The starting design was a 92-residue minibinder that presented four strands and their neighbouring loops to avidin from Pseudomonadota. All structures here were predicted, and every outcome was computed from them rather than measured.

Target sequence: MLHEEAIRIAESTKNKHGTTPAAWLGRWTNQIGSTMDLEINGSDVSGLYTSSTSGIGHGGEIKGQLKGYVADDLISFTVLWPGGSITAWTGQLVGDDVAPTIKTLWHLVTDIPDADEPTRLWTSTLAGADDFKR

Starting design: MTEEELKKRVLEAAKKNADKIESMEKFEFSDKAGVQLSLSRSDGTLAVVLFAQKIDEKGEHVAVTLAREVRSDEELEKALEEFLEKVLELLR

The binder's second and third strands lay along target residues 125 to 131, with binder Val49 and Phe51 providing a hydrophobic centre. At one end, binder Glu28, Gln53 and Ile55 met the target's short helix around Trp122 and the loop before it. At the other, binder Asp43 and Glu69 formed salt bridges with target Lys133 and Lys103, respectively.

The first candidate changed glutamate 28 to serine and alanine 47 to arginine, and ranked about level with the start. On the first strand, Ser28 gave up the salt bridge to target Arg120 and most of the packing on Trp122. On the third, Arg47 paired with target Asp131 but approached the like-charged Lys103. Gains and losses may have cancelled, and neither mutation was kept.

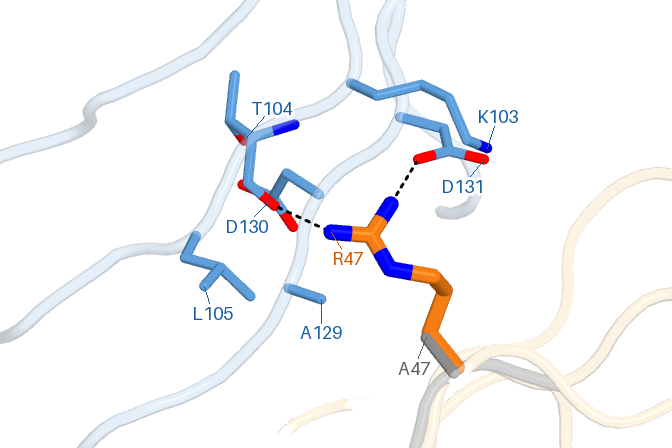
Alanine 47 to arginine near target Lys103 and Asp131, with the old side chain gray, the new one orange and target residues blue. Here and below, any dashes link polar atoms that lie close in one sampled model; a bond that most other predictions lack is treated as absent in the text.

Mutating threonine 65 to glutamate had a positive predicted effect. From the fourth strand, threonine had only grazed target His107, whereas the longer glutamate packed against it and formed a hydrogen bond. The extra reach probably helped, and this became the working design.

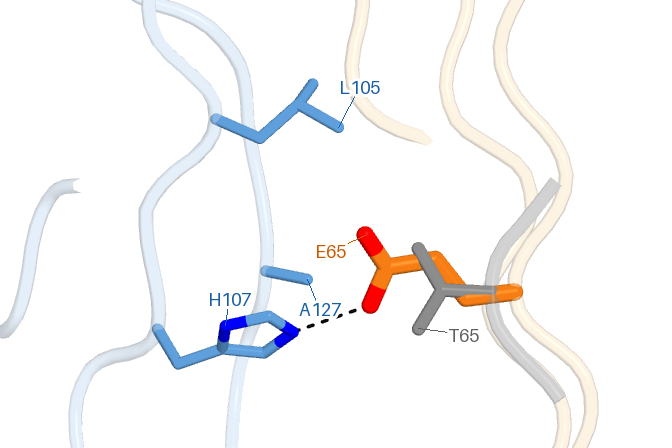
Threonine 65 to glutamate beside target Leu105, His107 and Ala127.

Alanine 33 to glycine left the ranking essentially unchanged. Both residues, on the second strand, just brushed target Trp122, so the methyl group seemed dispensable. The working design kept alanine.

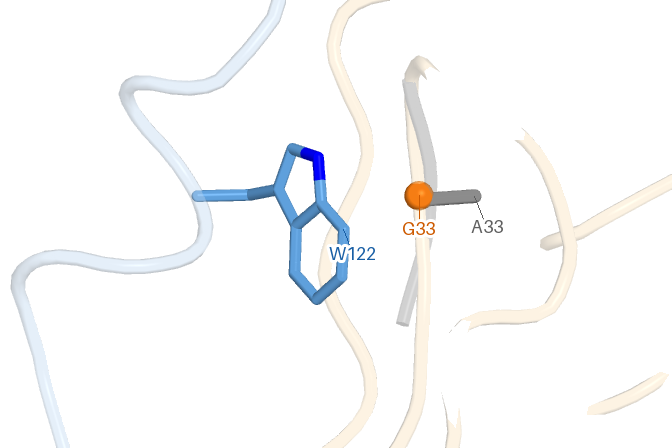
Alanine 33 to glycine beside target Trp122.

The next candidate combined lysine 32 to serine, alanine 33 to isoleucine, phenylalanine 51 to isoleucine and glutamate 65 to proline. It ranked far lower, with no reliable placement on the target. Binder Phe51 had covered target Thr125 to Ala127, and Lys32 had rested on target Thr119. Losing the central ring or putting proline in a strand could each be costly, but the causes could not be separated.

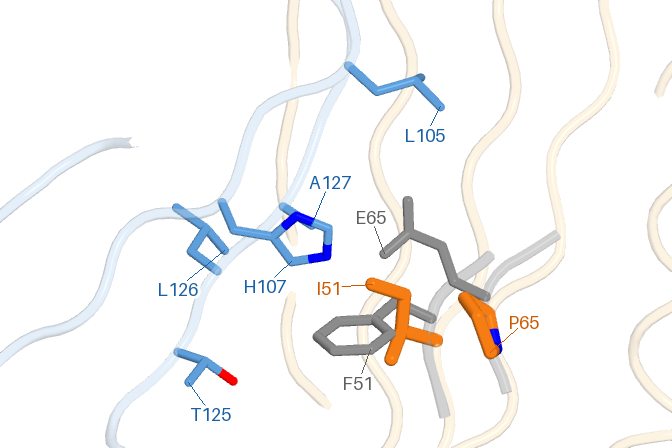
Phenylalanine 51 to isoleucine and glutamate 65 to proline near target His107 and Thr125 to Ala127.

With glycine 34 to aspartate and glutamate 69 to glutamine, the modelled interface deteriorated. Binder Gln69, on the fourth strand, reduced the salt bridge with target Lys103 to a hydrogen bond. Asp34, on the second, hardly reached target Thr123, while binder Glu28 and Lys32 lost their packing on target Trp122 and Thr119. Either mutation could have been responsible.

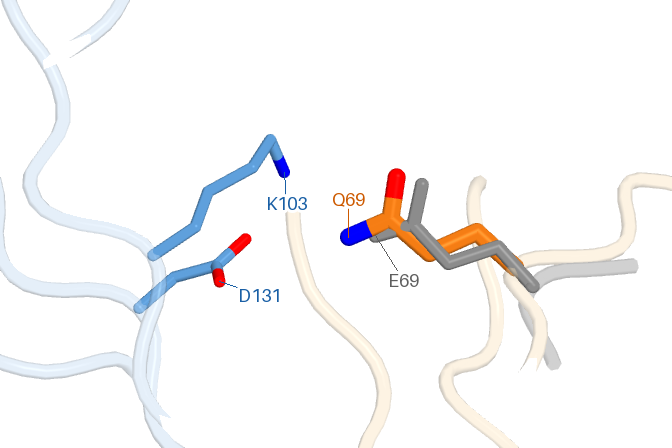
Glutamate 69 to glutamine near target Lys103 and Asp131.

Serine 42 to glutamine, together with glutamate 65 to threonine, ranked lower. Binder Gln42, on the second strand, still touched target Asp131 but lacked serine's hydrogen bond. Thr65 hydrogen-bonded to target His107 without packing on it, and this reversal of an earlier gain may explain part of the drop.

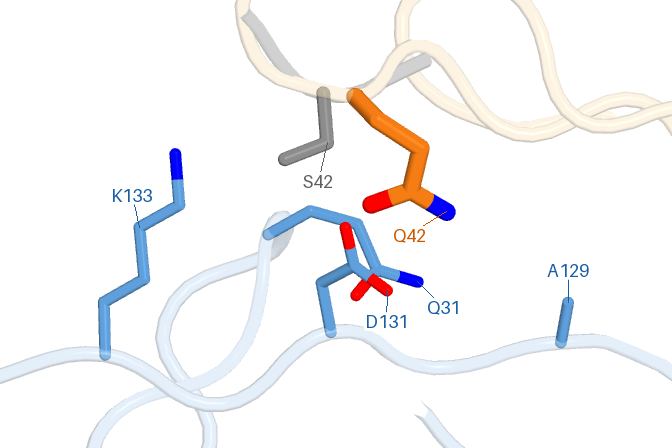
Serine 42 to glutamine among target Gln31, Ala129, Asp131 and Lys133.

Arginine 41 to serine, serine 42 to arginine, aspartate 43 to tryptophan and glutamate 65 to tyrosine were jointly predicted to be very damaging. Binder Tyr65 spread over target Leu105, His107 and Ala127, and position 41 stayed marginal. However, Trp43 in the binder's loop forfeited the salt bridge to target Lys133, and Arg42 reached target Asp131 at the price of nearing Lys103. The added bulk apparently could not offset such disruption.

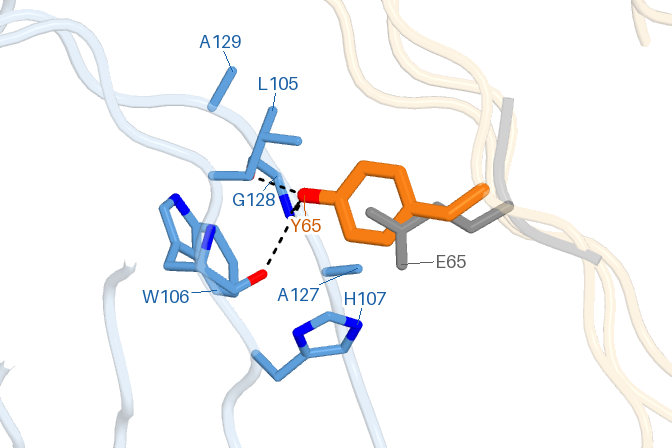
Glutamate 65 to tyrosine beside target Leu105, His107 and Ala127.

Serine 42 to histidine was predicted to be tolerated. The ring preserved the hydrogen bond to target Asp131 and added packing on Gln31, Ala129 and Asp130, while binder Ile21 lost touch with target Gln31. Broader contact brought no clear benefit, so serine stayed.

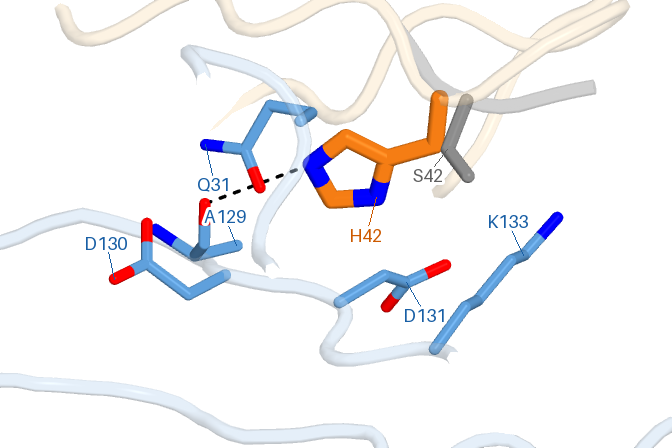
Serine 42 to histidine among target Gln31 and Ala129 to Asp131.

Changing glycine 34 to proline and glutamate 69 to phenylalanine had a strongly negative predicted effect. No dependable bound arrangement emerged. Phenylalanine could not replace the charge that had paired with target Lys103, and proline may have distorted the binder's second strand near target Trp122.

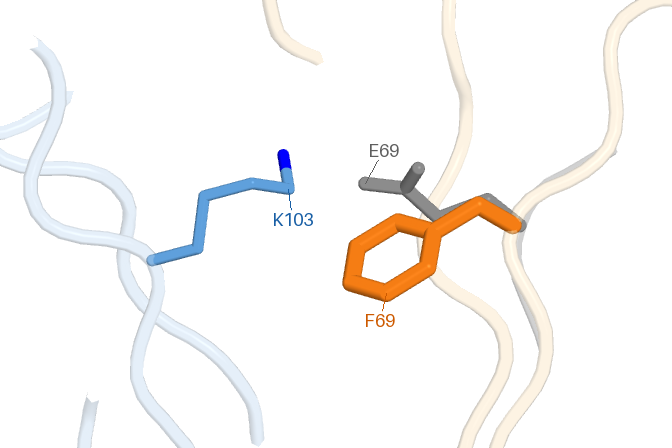
Glutamate 69 to phenylalanine near target Lys103.

The modelled interface improved with lysine 26 to arginine and glutamate 69 to aspartate. On the first strand, Arg26 traded packing on target Leu126 for Trp122 and Thr123, hydrogen-bonding to the latter's backbone. The shorter Asp69 kept the salt bridge to target Lys103 without approaching the like-charged Asp131. Both plausibly contributed, and both entered the working design.

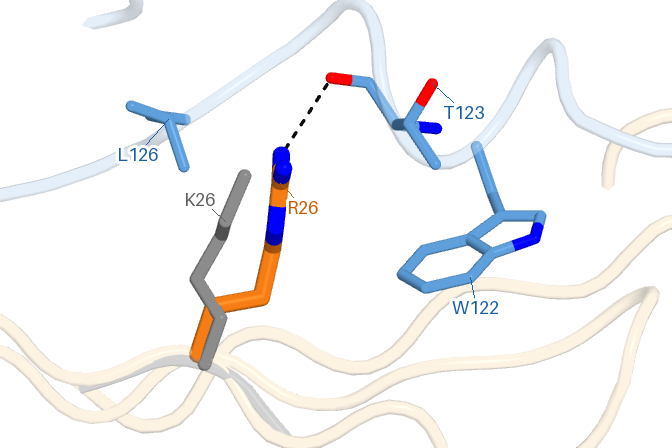
Lysine 26 to arginine beside target Trp122, Thr123 and Leu126.

A candidate carrying glutamate 28 to glycine and lysine 32 to methionine ranked much lower. Its position on the target was uncertain. Glycine removed the side chain that had engaged target Arg120 and Trp122, and methionine replaced the loop residue resting on target Thr119. Since Ser28 had been tolerated in another pairing, the lost salt bridge seemed an incomplete explanation; glycine may also have loosened the strand.

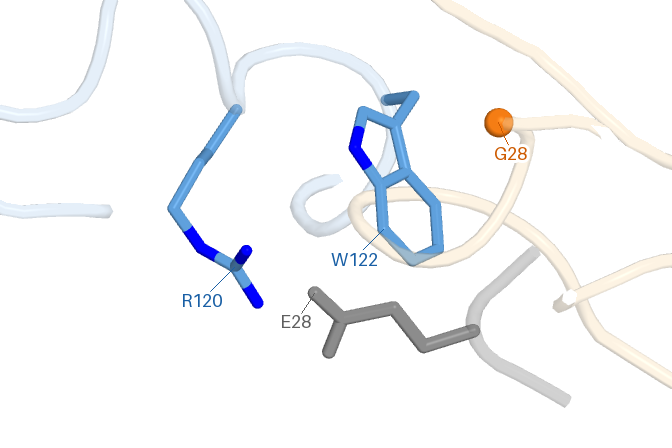
Glutamate 28 to glycine near target Arg120 and Trp122, with the variant laid onto the earlier design's pose.

Glutamate 22 to glutamine and methionine 24 to glutamine, both on the first strand, were predicted to be advantageous. Binder Gln22 kept the hydrogen bond to target Gln31 and the packing on Ile32, but no longer set a negative charge beside Asp130. Binder Gln24 lay against target Trp106, as methionine had. Relief of repulsion was a plausible reason, though untested alone, and the pair was carried forward.

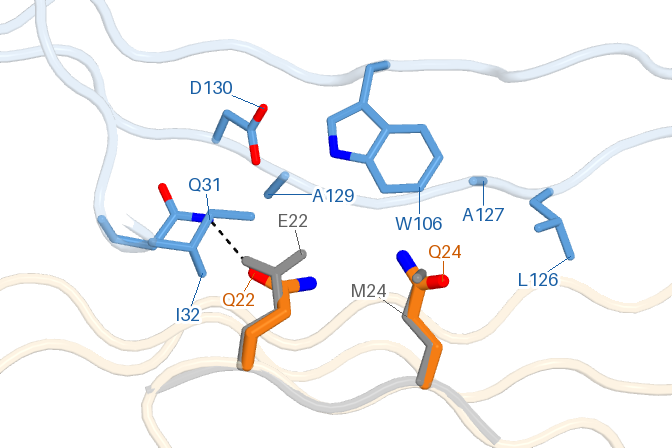
Glutamate 22 to glutamine and methionine 24 to glutamine near target Gln31, Ile32, Trp106 and Asp130.

Aspartate 31 to glutamate made little predicted difference. Aspartate in this binder loop had by then only skimmed the target. Glutamate reached target Thr119 and made a backbone hydrogen bond with Trp122, but these peripheral gains did not earn it a place.

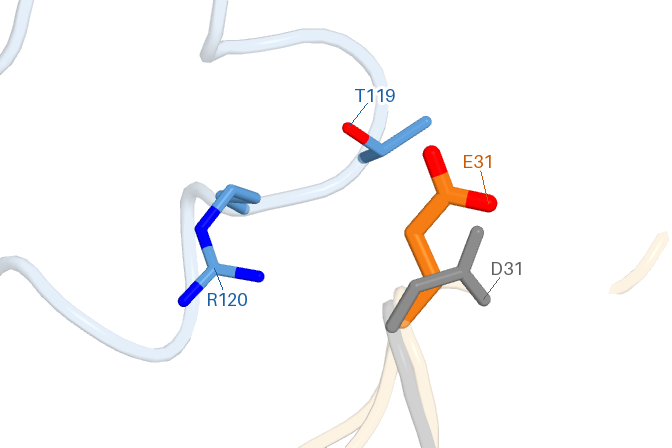
Aspartate 31 to glutamate near target Thr119 and Arg120.

For alanine 33 to valine with isoleucine 55 to phenylalanine, the predicted effect was negative. Binder Val33 remained marginal, while position 55, on the third strand, moved from target Pro118 and Thr119 to Leu121 and Trp122. Farther away, binder Ser42 lost its hydrogen bond to target Asp131 and binder Glu65 its packing on target His107, suggesting that the larger residues shifted the whole binder.

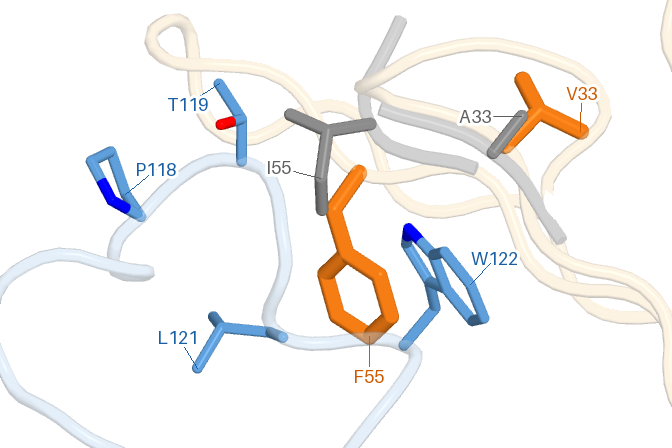
Isoleucine 55 to phenylalanine and alanine 33 to valine near target Pro118, Thr119, Leu121 and Trp122.

Glutamine 24 to asparagine with alanine 47 to methionine ranked alongside the working design. Binder Met47 stretched across target Gln31 and Ala129 to Asp131, where alanine had made scant contact, but the shorter Asn24 withdrew from target Trp106. One may have offset the other, and the pair was set aside.

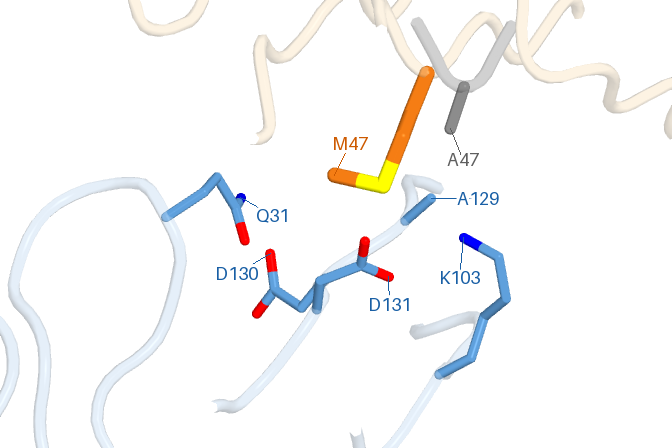
Alanine 47 to methionine among target Gln31, Lys103 and Ala129 to Asp131.

Another candidate joined glutamate 28 to glutamine, alanine 33 to glycine, alanine 47 to methionine and valine 62 to arginine, and it ranked higher. Binder Met47 filled the same space, and binder Ser40 again exchanged its hydrogen bond to the target's Ala129 backbone for one to Gln31. Binder Gln28 stayed on target Trp122 without the Arg120 salt bridge, Gly33 remained marginal, and Arg62, on the fourth strand, made no lasting contact. Methionine offered the most visible gain but was never isolated. All four joined the working design.

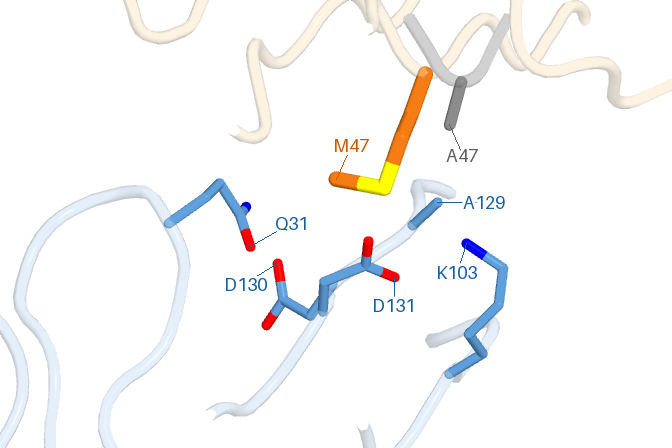
Alanine 47 to methionine near target Gln31 and Ala129 to Asp131.

Valine 49 to alanine made the modelled interface deteriorate sharply. From the third strand, valine had covered target Ala127, Gly128 and Ala129, whereas alanine had no sustained contact. Those small target residues leave a flat surface that probably needs the binder to supply the hydrophobic bulk. New hydrogen bonds from binder Gln22 did not compensate.

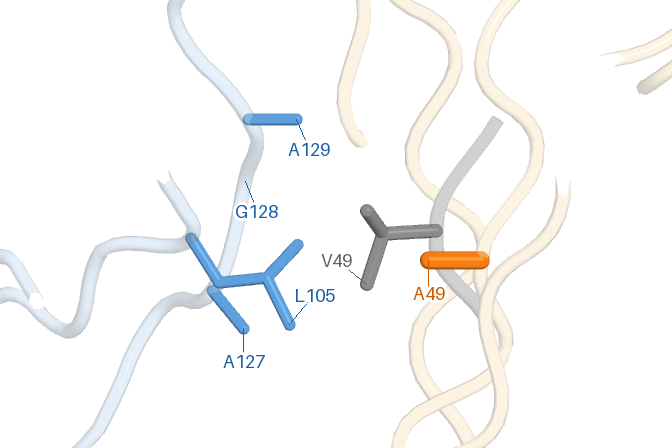
Valine 49 to alanine opposite target Leu105 and Ala127 to Ala129.

Glycine 34 to valine was predicted to be damaging. Valine packed on target Thr123, but binder Arg26 and Gln28 came off target Trp122, and binder Lys32 off target Thr119. As with aspartate, a side chain here seemed to displace its neighbours.

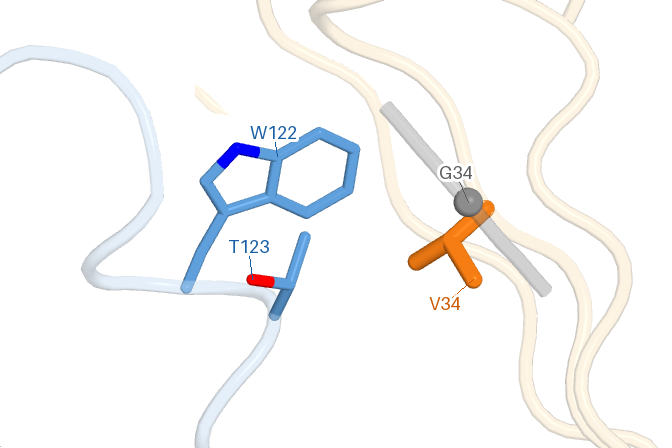
Glycine 34 to valine beside target Trp122 and Thr123.

Methionine 47 to lysine ranked lower. Lysine formed a salt bridge with target Asp131, but lost the packing on Gln31 and came close to Lys103. As arginine had hinted, a positive charge here seemed to bring repulsion along with attraction, so methionine stayed.

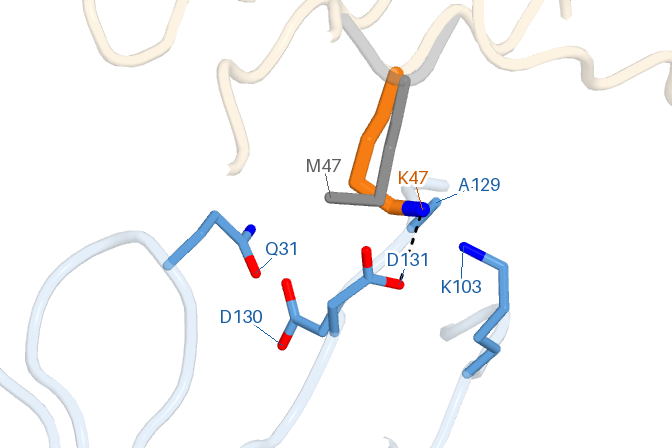
Methionine 47 to lysine among target Gln31, Lys103 and Asp131.

The best design ranked far above the start and had a confidently predicted interface. It carried the new binder residues Gln22, Gln24, Arg26, Gln28, Gly33, Met47, Arg62, Glu65 and Asp69.

Final design: MTEEELKKRVLEAAKKNADKIQSQERFQFSDKGGVQLSLSRSDGTLMVVLFAQKIDEKGEHRAVELARDVRSDEELEKALEEFLEKVLELLR

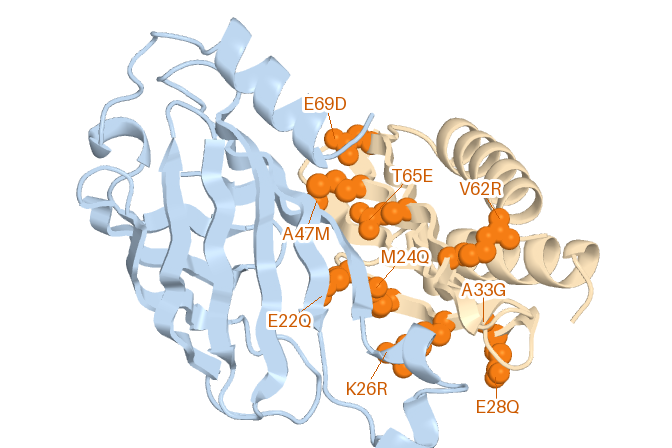
The final complex, with the target pale blue, the binder pale orange and side chains that differ from the start as orange spheres.

The predictions favored hydrophobic cover for the target strand from Thr125 to Asp131, supplied by binder Phe51, Met47 and, best supported, Val49. Around target Trp122 they favored long polar side chains at binder positions 26, 28 and 53, with glycine at 34 leaving them room. Elsewhere, the preferred pairings of binder with target were Glu65 with His107, Asp69 with Lys103, Asp43 with Lys133, a hydrogen-bond donor at 42 with Asp131, and neutral Gln22 near Asp130, although several were tested only in combination.

The predictions argued against shrinking binder Val49, adding a side chain at 34, or placing lysine at 47 between the target's opposite charges. Combinations that put proline in a strand, removed the acid at 69 or added aromatic bulk at the edges also fared poorly. Extra contact appeared useful only when the central packing and nearby charge pairing survived.